The starting design, a 63-residue minibinder, sat against an N-acetyltransferase from Lactobacillaceae through its third and fourth helices. Every structure and binding outcome described here was computed, and none was measured.

Target sequence: MLFKYKNDYEKIAMGFLSFIPDLKEVSHVQSELAFYNQDDQHVLYLWQNDEGDFAGVVGVEIGTDFILVRHMSLSPAERTDTNLFRILNELAALYPDNRVMGSLDTAPLIAKWEQQQTKEMD

Starting design: SAEILRLETAEDLAAYLERMGEENEGTEAGFRRRNVLGNGKGDGASEEFARALIEQMKRLVND

Predicted structure:
Amino acid sequence: MLFKYKNDYEKIAMGFLSFIPDLKEVSHVQSELAFYNQDDQHVLYLWQNDEGDFAGVVGVEIGTDFILVRHMSLSPAERTDTNLFRILNELAALYPDNRVMGSLDTAPLIAKWEQQQTKEMD
Amino acid sequence: SAEILRLETAEDLAAYLERMGEENEGTEAGFRRRNVLGNGKGDGASEEFARALIEQMKRLVND
Repeated sequence: MLFKYKNDYEKIAMGFLSFIPDLKEVSHVQSELAFYNQDDQHVLYLWQNDEGDFAGVVGVEIGTDFILVRHMSLSPAERTDTNLFRILNELAALYPDNRVMGSLDTAPLIAKWEQQQTKEMD
Repeated sequence: SAEILRLETAEDLAAYLERMGEENEGTEAGFRRRNVLGNGKGDGASEEFARALIEQMKRLVND
């Protein structure tokens, strides 16, 4: 289940963001958190698993007709295709009029997710 | 790289991704670049989306 980031969750969010290779340094993680606080078009979500634990983050940019998935990071124990697709399903449900689109890092996952949905309809 | 910092338009982005996908054929980097183009499903990226992605790429380079 997706919950909007709040400053109360800063340390948890920083922990998940730091798994992203380009964001290992604290200054880069802090810069990205500030980026998601600038307006309503840049949103960071925490993902809560079925046990009620926060297990990841997903950072998005909301466009007129798209949702750019800028960052997606799960804890190592939760990093499965099943959980990643579940997060993308939840995100798509929040923004039913927008298409989920990928960055360089997330586009392969999103392509796989879209392909899986096509197979399920067949 | 300095090449990413010069990207401005959807056309610039598409040309960059196509070239990088070809130069990195069979690698994870080439796979990633090709999948960004596939998200457009042959329609091409909108100018708004291209600028959002270029901005993301430029932030990562400046780190």

Binder helix 3 lay along target Leu104, Ala107 and Pro108. Helix 4 covered a hydrophobic patch of target Phe66, Leu68 and Met101, then ran toward the target's charged Arg70, Glu32 and Asp22. Each round modified the baseline, meaning the best design so far.

Round 1 made p.Lys41Gln/p.Ala52Ile. Lys41 in helix 3 had grazed target Arg99, and Ala52 in helix 4 had rested on target Phe66. The pair sharply weakened predicted affinity for the target. No reliable pose emerged, so crowding by the larger isoleucine remained only a possible cause.

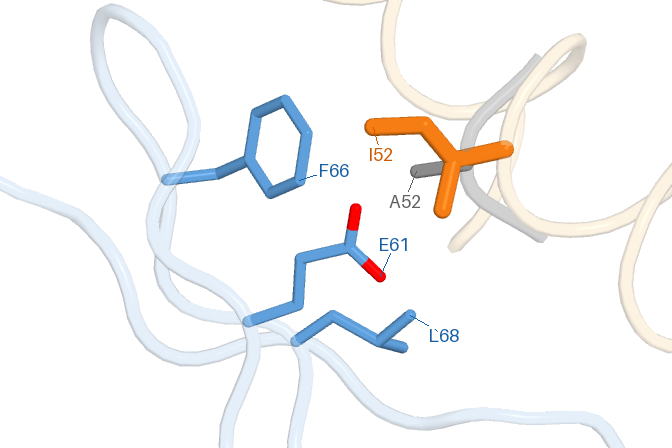
Binder p.Ala52Ile is shown with the old side chain in gray, the new one in orange, and target Glu61, Phe66 and Leu68 in blue. These views use one predicted model apiece and draw its polar contacts as dashes; the text follows the consensus of the predictions, so the two can differ.

Round 2 tried p.Asn35Tyr/p.Lys41Leu in helix 3, where Asn35 had touched target Ala107 and Pro108 and Lys41 had brushed Arg99. The computed call was no real difference. Tyr35 met target Ala107 and Ala111 and hydrogen-bonded to Glu114, while Leu41 made no lasting contact. Packing lost at binder Val36, Asn39 and Asp63 may have offset the gains.

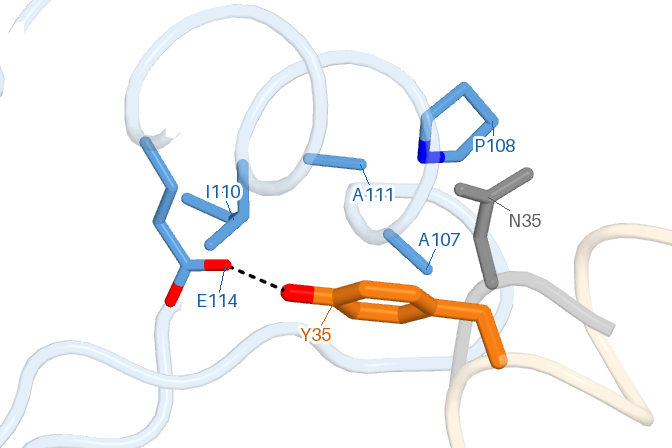
Binder p.Asn35Tyr is shown with target Ala107, Pro108, Ala111 and Glu114.

Round 3 introduced p.Asn39Glu in helix 3. Asn39 had lain against target Met101, its backbone hydrogen-bonded to Arg99. The target was predicted to find this an essentially unchanged partner. Glu39 held no stable contact, the pose shifted, and binder Arg32 lost its salt bridge to target Asp105. The contacts did not explain why this cost so little.

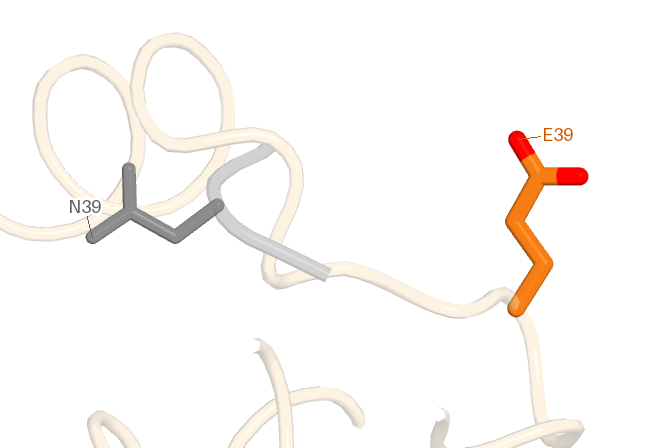
Binder p.Asn39Glu is shown with the old binder laid onto the new pose.

Round 4 combined p.Asn35Tyr/p.Leu53Ile. Asn35 had contacted target Ala107 and Pro108, and Leu53 in helix 4 had contacted target Ser103. Modelled binding was on par with the baseline. Tyr35 spread over target Ala107, Ile110 and Ala111, and Ile53 added target Leu68. Polar links from binder Arg32 and Asn39 disappeared, perhaps cancelling the extra packing.

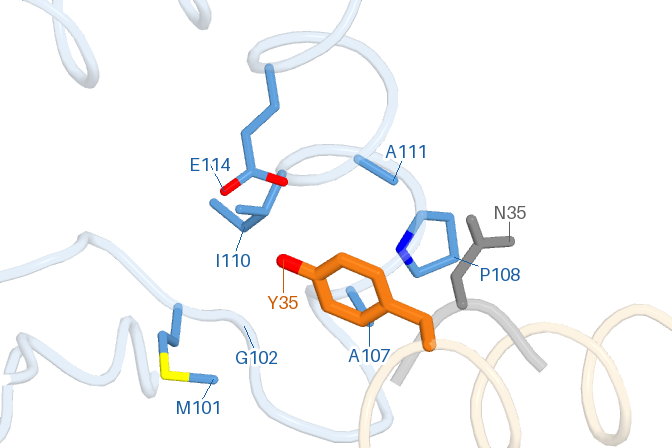
Binder p.Asn35Tyr appears beside target Ala107, Pro108, Ile110 and Ala111.

Round 5 made p.Arg33Met/p.Glu48Val. Arg33 in helix 3 had skimmed target Leu104. Glu48 in helix 4 had fitted against target Gly63, Thr64 and Phe66, hydrogen-bonding to the threonine's side chain and backbone. The variant was predicted to be the weaker binder and had no dependable pose. Valine's side chain cannot form those bonds, a plausible cause, although it was not tested alone.

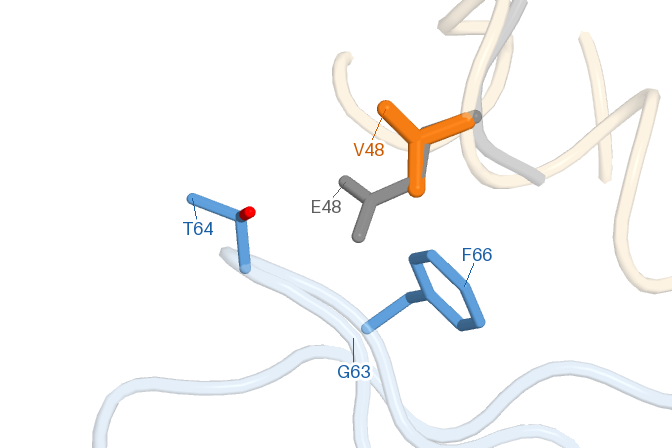
Binder p.Glu48Val is shown with target Gly63, Thr64 and Phe66.

Round 6 tried p.Arg33Ile/p.Phe49Leu. Arg33 had just reached target Leu104, while Phe49 in helix 4 had covered target Phe66, Leu68 and Met101. The pair left predicted affinity about as it was. Ile33 stayed marginal, and Leu49 kept Phe66 and Met101. Binder Leu53 took over the contact with target Leu68, which may have compensated for the smaller side chain.

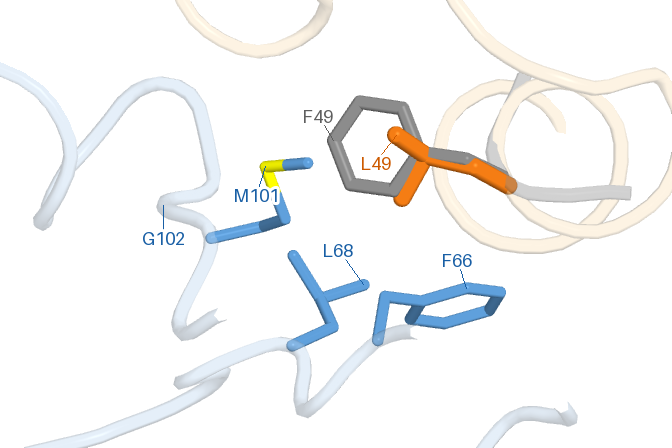
Binder p.Phe49Leu appears with target Phe66, Leu68 and Met101.

Round 7 introduced p.Arg32Ile in helix 3. Arg32 had leaned on target Leu104 and Pro108 and formed a salt bridge with Asp105. The computed call was no appreciable change. Ile32 touched target Leu104 and Ala107 in a shifted pose, suggesting that the salt bridge was dispensable here. The starting design remained the baseline.

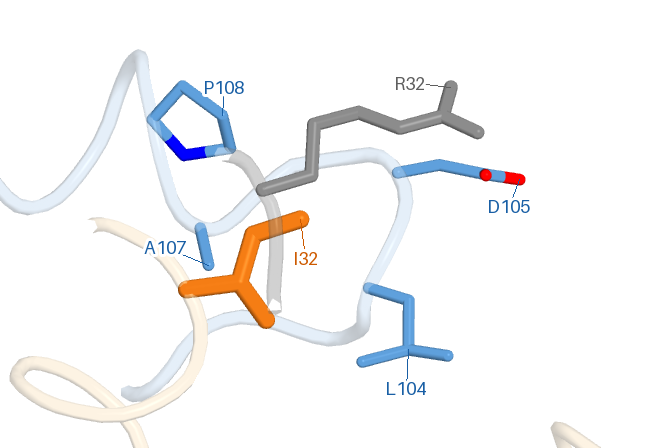
Binder p.Arg32Ile is shown with target Leu104, Asp105, Ala107 and Pro108.

Round 8 made p.Arg33Tyr/p.Leu60Lys. Arg33 had grazed target Leu104, and Leu60 in helix 4 had sat against target Asp22. The target was predicted to find this a tighter partner, and both substitutions entered the baseline. Tyr33 settled onto Leu104, and Lys60 formed salt bridges with target Asp22 and Asp105. A positive charge probably suited those carboxylates better than leucine had, though the ring's packing may also have contributed.

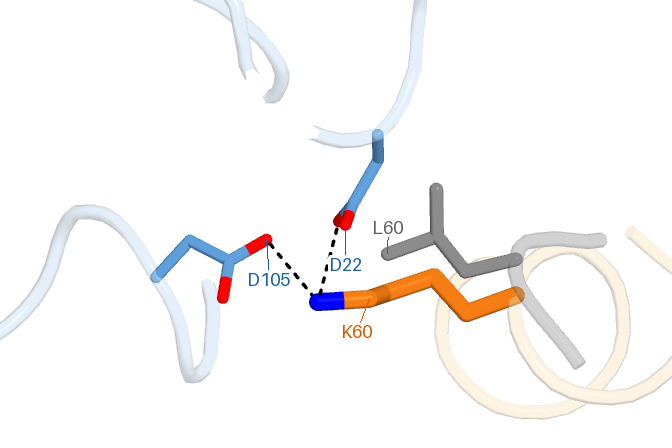
Binder p.Leu60Lys appears with target Asp22 and Asp105.

Round 9 tried p.Asp43Thr in the loop between helices 3 and 4, where Asp43 had no consistent target contact. Predicted binding was better than the baseline's, and the substitution was kept. Thr43 hydrogen-bonded to target Asp65 and nestled against it, Phe66 and Met101. Binder Arg32 also gained hydrogen bonds to the backbone of target Leu104 and Asp105. A neutral hydroxyl could likely approach Asp65 where a negative charge had been repelled.

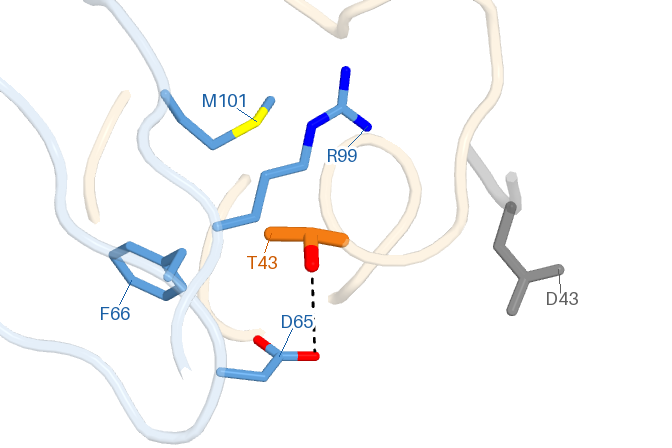
Binder p.Asp43Thr is shown with target Asp65, Phe66, Arg99 and Met101, the old binder laid onto the new pose.

Round 10 combined p.Gly42Ser/p.Leu53Ile. Gly42, at the end of helix 3, had made no lasting contact, and Leu53 had touched target Ser103. The variant was predicted to be by far the stronger binder and became the baseline. Ser42 hydrogen-bonded to target Arg99, and Ile53 reached target Leu68 as well as Ser103. Because Ile53 had brought no net gain alongside Tyr35, the serine or the combination may have mattered more, but neither substitution was isolated.

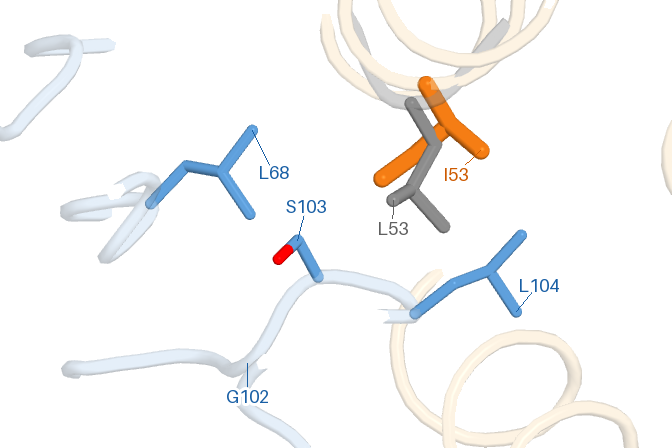
Binder p.Leu53Ile appears with target Leu68, Gly102, Ser103 and Leu104.

Round 11 made p.Tyr33Arg/p.Ala52Ile. Tyr33 had rested on target Leu104, and the backbone of Ala52 had hydrogen-bonded to target Arg70. The pair greatly weakened predicted affinity. Arg33 lost touch with the target, Ile52 pressed against target Glu61 and Phe66, and binder Ser42 lost its bond to Arg99. Both variants carrying Ile52 had now fared badly, hinting at limited room, although losing the tyrosine could also have hurt.

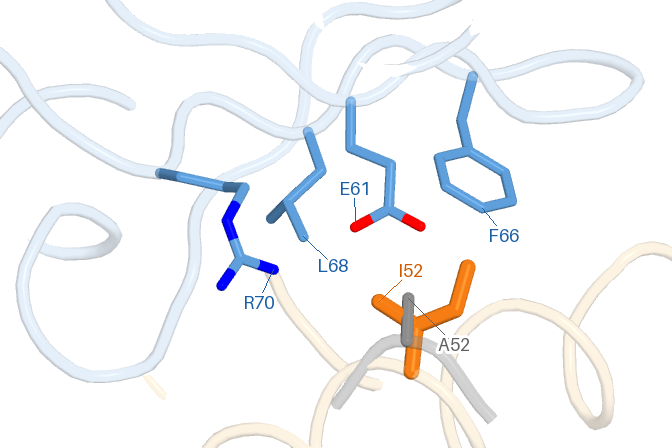
Binder p.Ala52Ile is shown with target Glu61, Phe66, Leu68 and Arg70.

Round 12 tried p.Phe31Val/p.Thr43Tyr. Phe31 in helix 3 had covered target Pro108 and Ala111, and Thr43 had hydrogen-bonded to target Asp65. The computed call was far worse. Val31 reached only Pro108. Tyr43 kept the Asp65 bond and packed broadly, but binder Asn39 and Gly44 lost hydrogen bonds to target Gly102 and Asp65, respectively. Reduced helix packing, a loop disturbed by the bulky ring, or both could have been responsible.

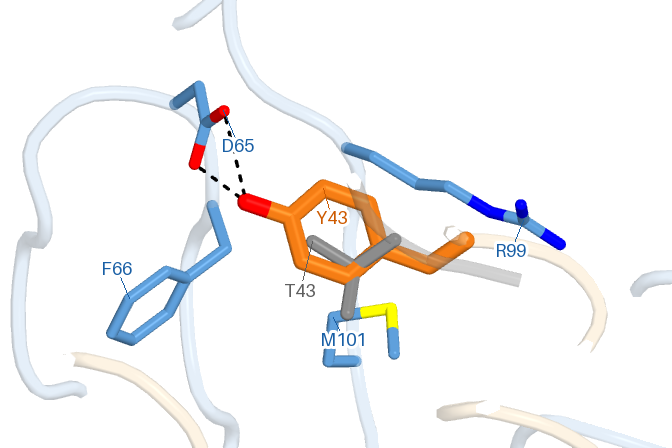
Binder p.Thr43Tyr appears with target Asp65, Phe66, Arg99 and Met101, the old binder laid onto the new pose.

Round 13 introduced p.Glu28Leu/p.Ser42Thr in helix 3. Glu28 had brushed target Pro108, and Ser42 had hydrogen-bonded to target Arg99. The target was expected to find this a much looser partner. Leu28 remained peripheral, Thr42 held no stable contact, and binder Asn39 came away from target Met101 and Gly102. Threonine's extra methyl may have kept its hydroxyl out of position, though Leu28 could not be excluded as a cause.

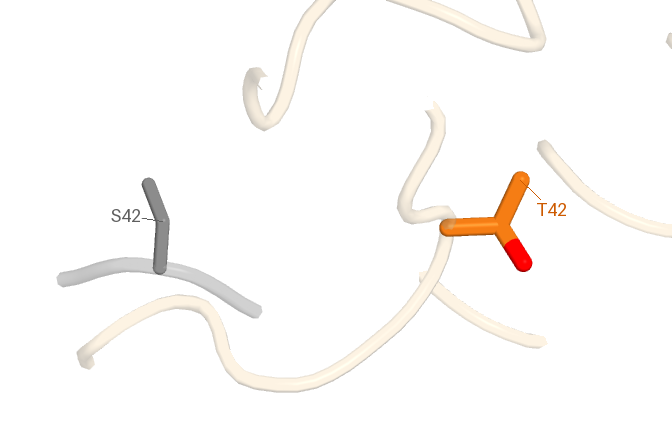
Binder p.Ser42Thr is shown with the old binder laid onto the new pose.

Round 14 made p.Glu25Pro at a loop position without sustained target contact. Modelled binding was on par with the baseline, and the substitution was not kept. Pro25 also stayed clear of the target, so this loop apparently tolerated a more rigid residue without benefiting from it.

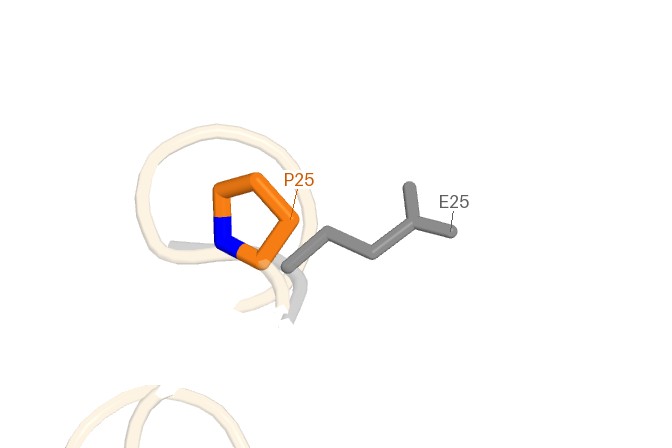
Binder p.Glu25Pro is shown with no target residue close enough to draw.

Round 15 combined p.Phe31Tyr/p.Ile53Met. Phe31 had lain on target Pro108 and Ala111, and Ile53 on target Leu68 and Ser103. The variant was predicted to be much the weaker binder. Tyr31 lost Ala111, while Met53 kept the same neighbors. Binder Asn39 and Gln56 lost hydrogen bonds to target Gly102 and Asp105, respectively. Either the added hydroxyl or the longer, more flexible methionine may have upset a close fit.

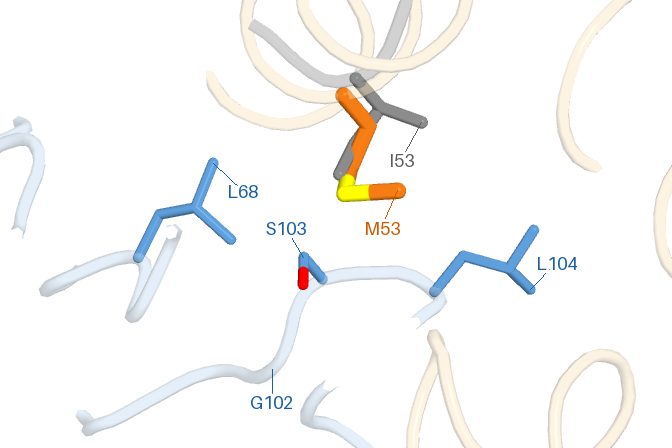
Binder p.Ile53Met appears with target Leu68, Gly102, Ser103 and Leu104.

Round 16 tried p.Glu55Asp/p.Arg59Tyr in helix 4. Glu55 had formed a salt bridge with target Arg70 despite sitting near the like-charged Glu61. Arg59 had paired with target Glu32 and leaned on Phe35. The substitutions severely weakened predicted affinity. Asp55 made no lasting contact, and Tyr59 only skimmed target Ser31 and Glu32. The lost salt bridges were the likely cause, since aspartate is shorter than glutamate and tyrosine is uncharged.

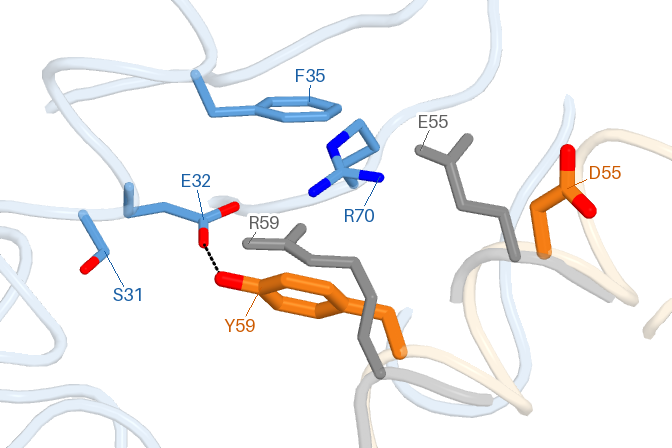
Binder p.Glu55Asp/p.Arg59Tyr is shown with target Ser31, Glu32, Phe35 and Arg70.

The best design overall came from round 10. It carried p.Arg33Tyr/p.Gly42Ser/p.Asp43Thr/p.Leu53Ile/p.Leu60Lys, had a confidently modelled interface, and was predicted to bind far better than the start.

Final design: SAEILRLETAEDLAAYLERMGEENEGTEAGFRYRNVLGNGKSTGASEEFARAIIEQMKRKVND

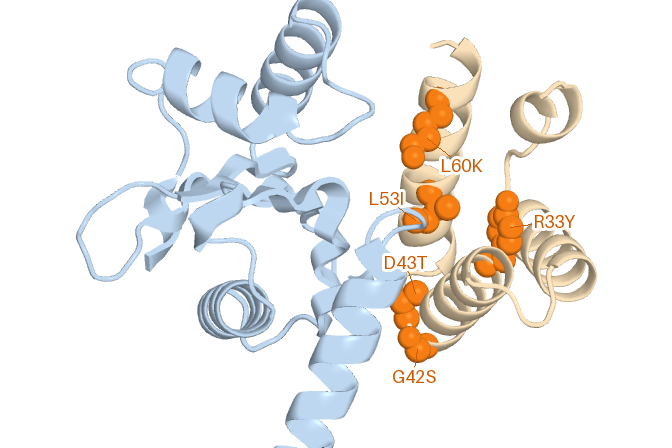
The final complex is shown with the target in pale blue, the binder in pale orange, and side chains that differ from the start as orange spheres.

The predictions favored a closely fitted hydrophobic center edged by polar contacts. On binder helix 3, that meant Phe31 over target Pro108 and Ala111, with binder Tyr33 and Val36 on target Leu104. On helix 4, Phe49 and Ile53 covered target Phe66, Met101 and Leu68, and leucine appeared tolerable at position 49. Between the helices, the models preferred small hydroxyl side chains, Ser42 for target Arg99 and Thr43 for target Asp65, the latter being the only gain traced to a single substitution. They also favored long, complementary charges, with binder Glu55, Arg59 and Lys60 facing target Arg70, Glu32 and the Asp22 and Asp105 pair, while binder Glu48 hydrogen-bonded to target Thr64. The binder changes to avoid, judged mostly from paired substitutions, were added bulk at 52, branching at 42, an acid or large ring at 43, valine or tyrosine at 31, methionine at 53, and side chains unable to keep the polar links at 48, 55 and 59.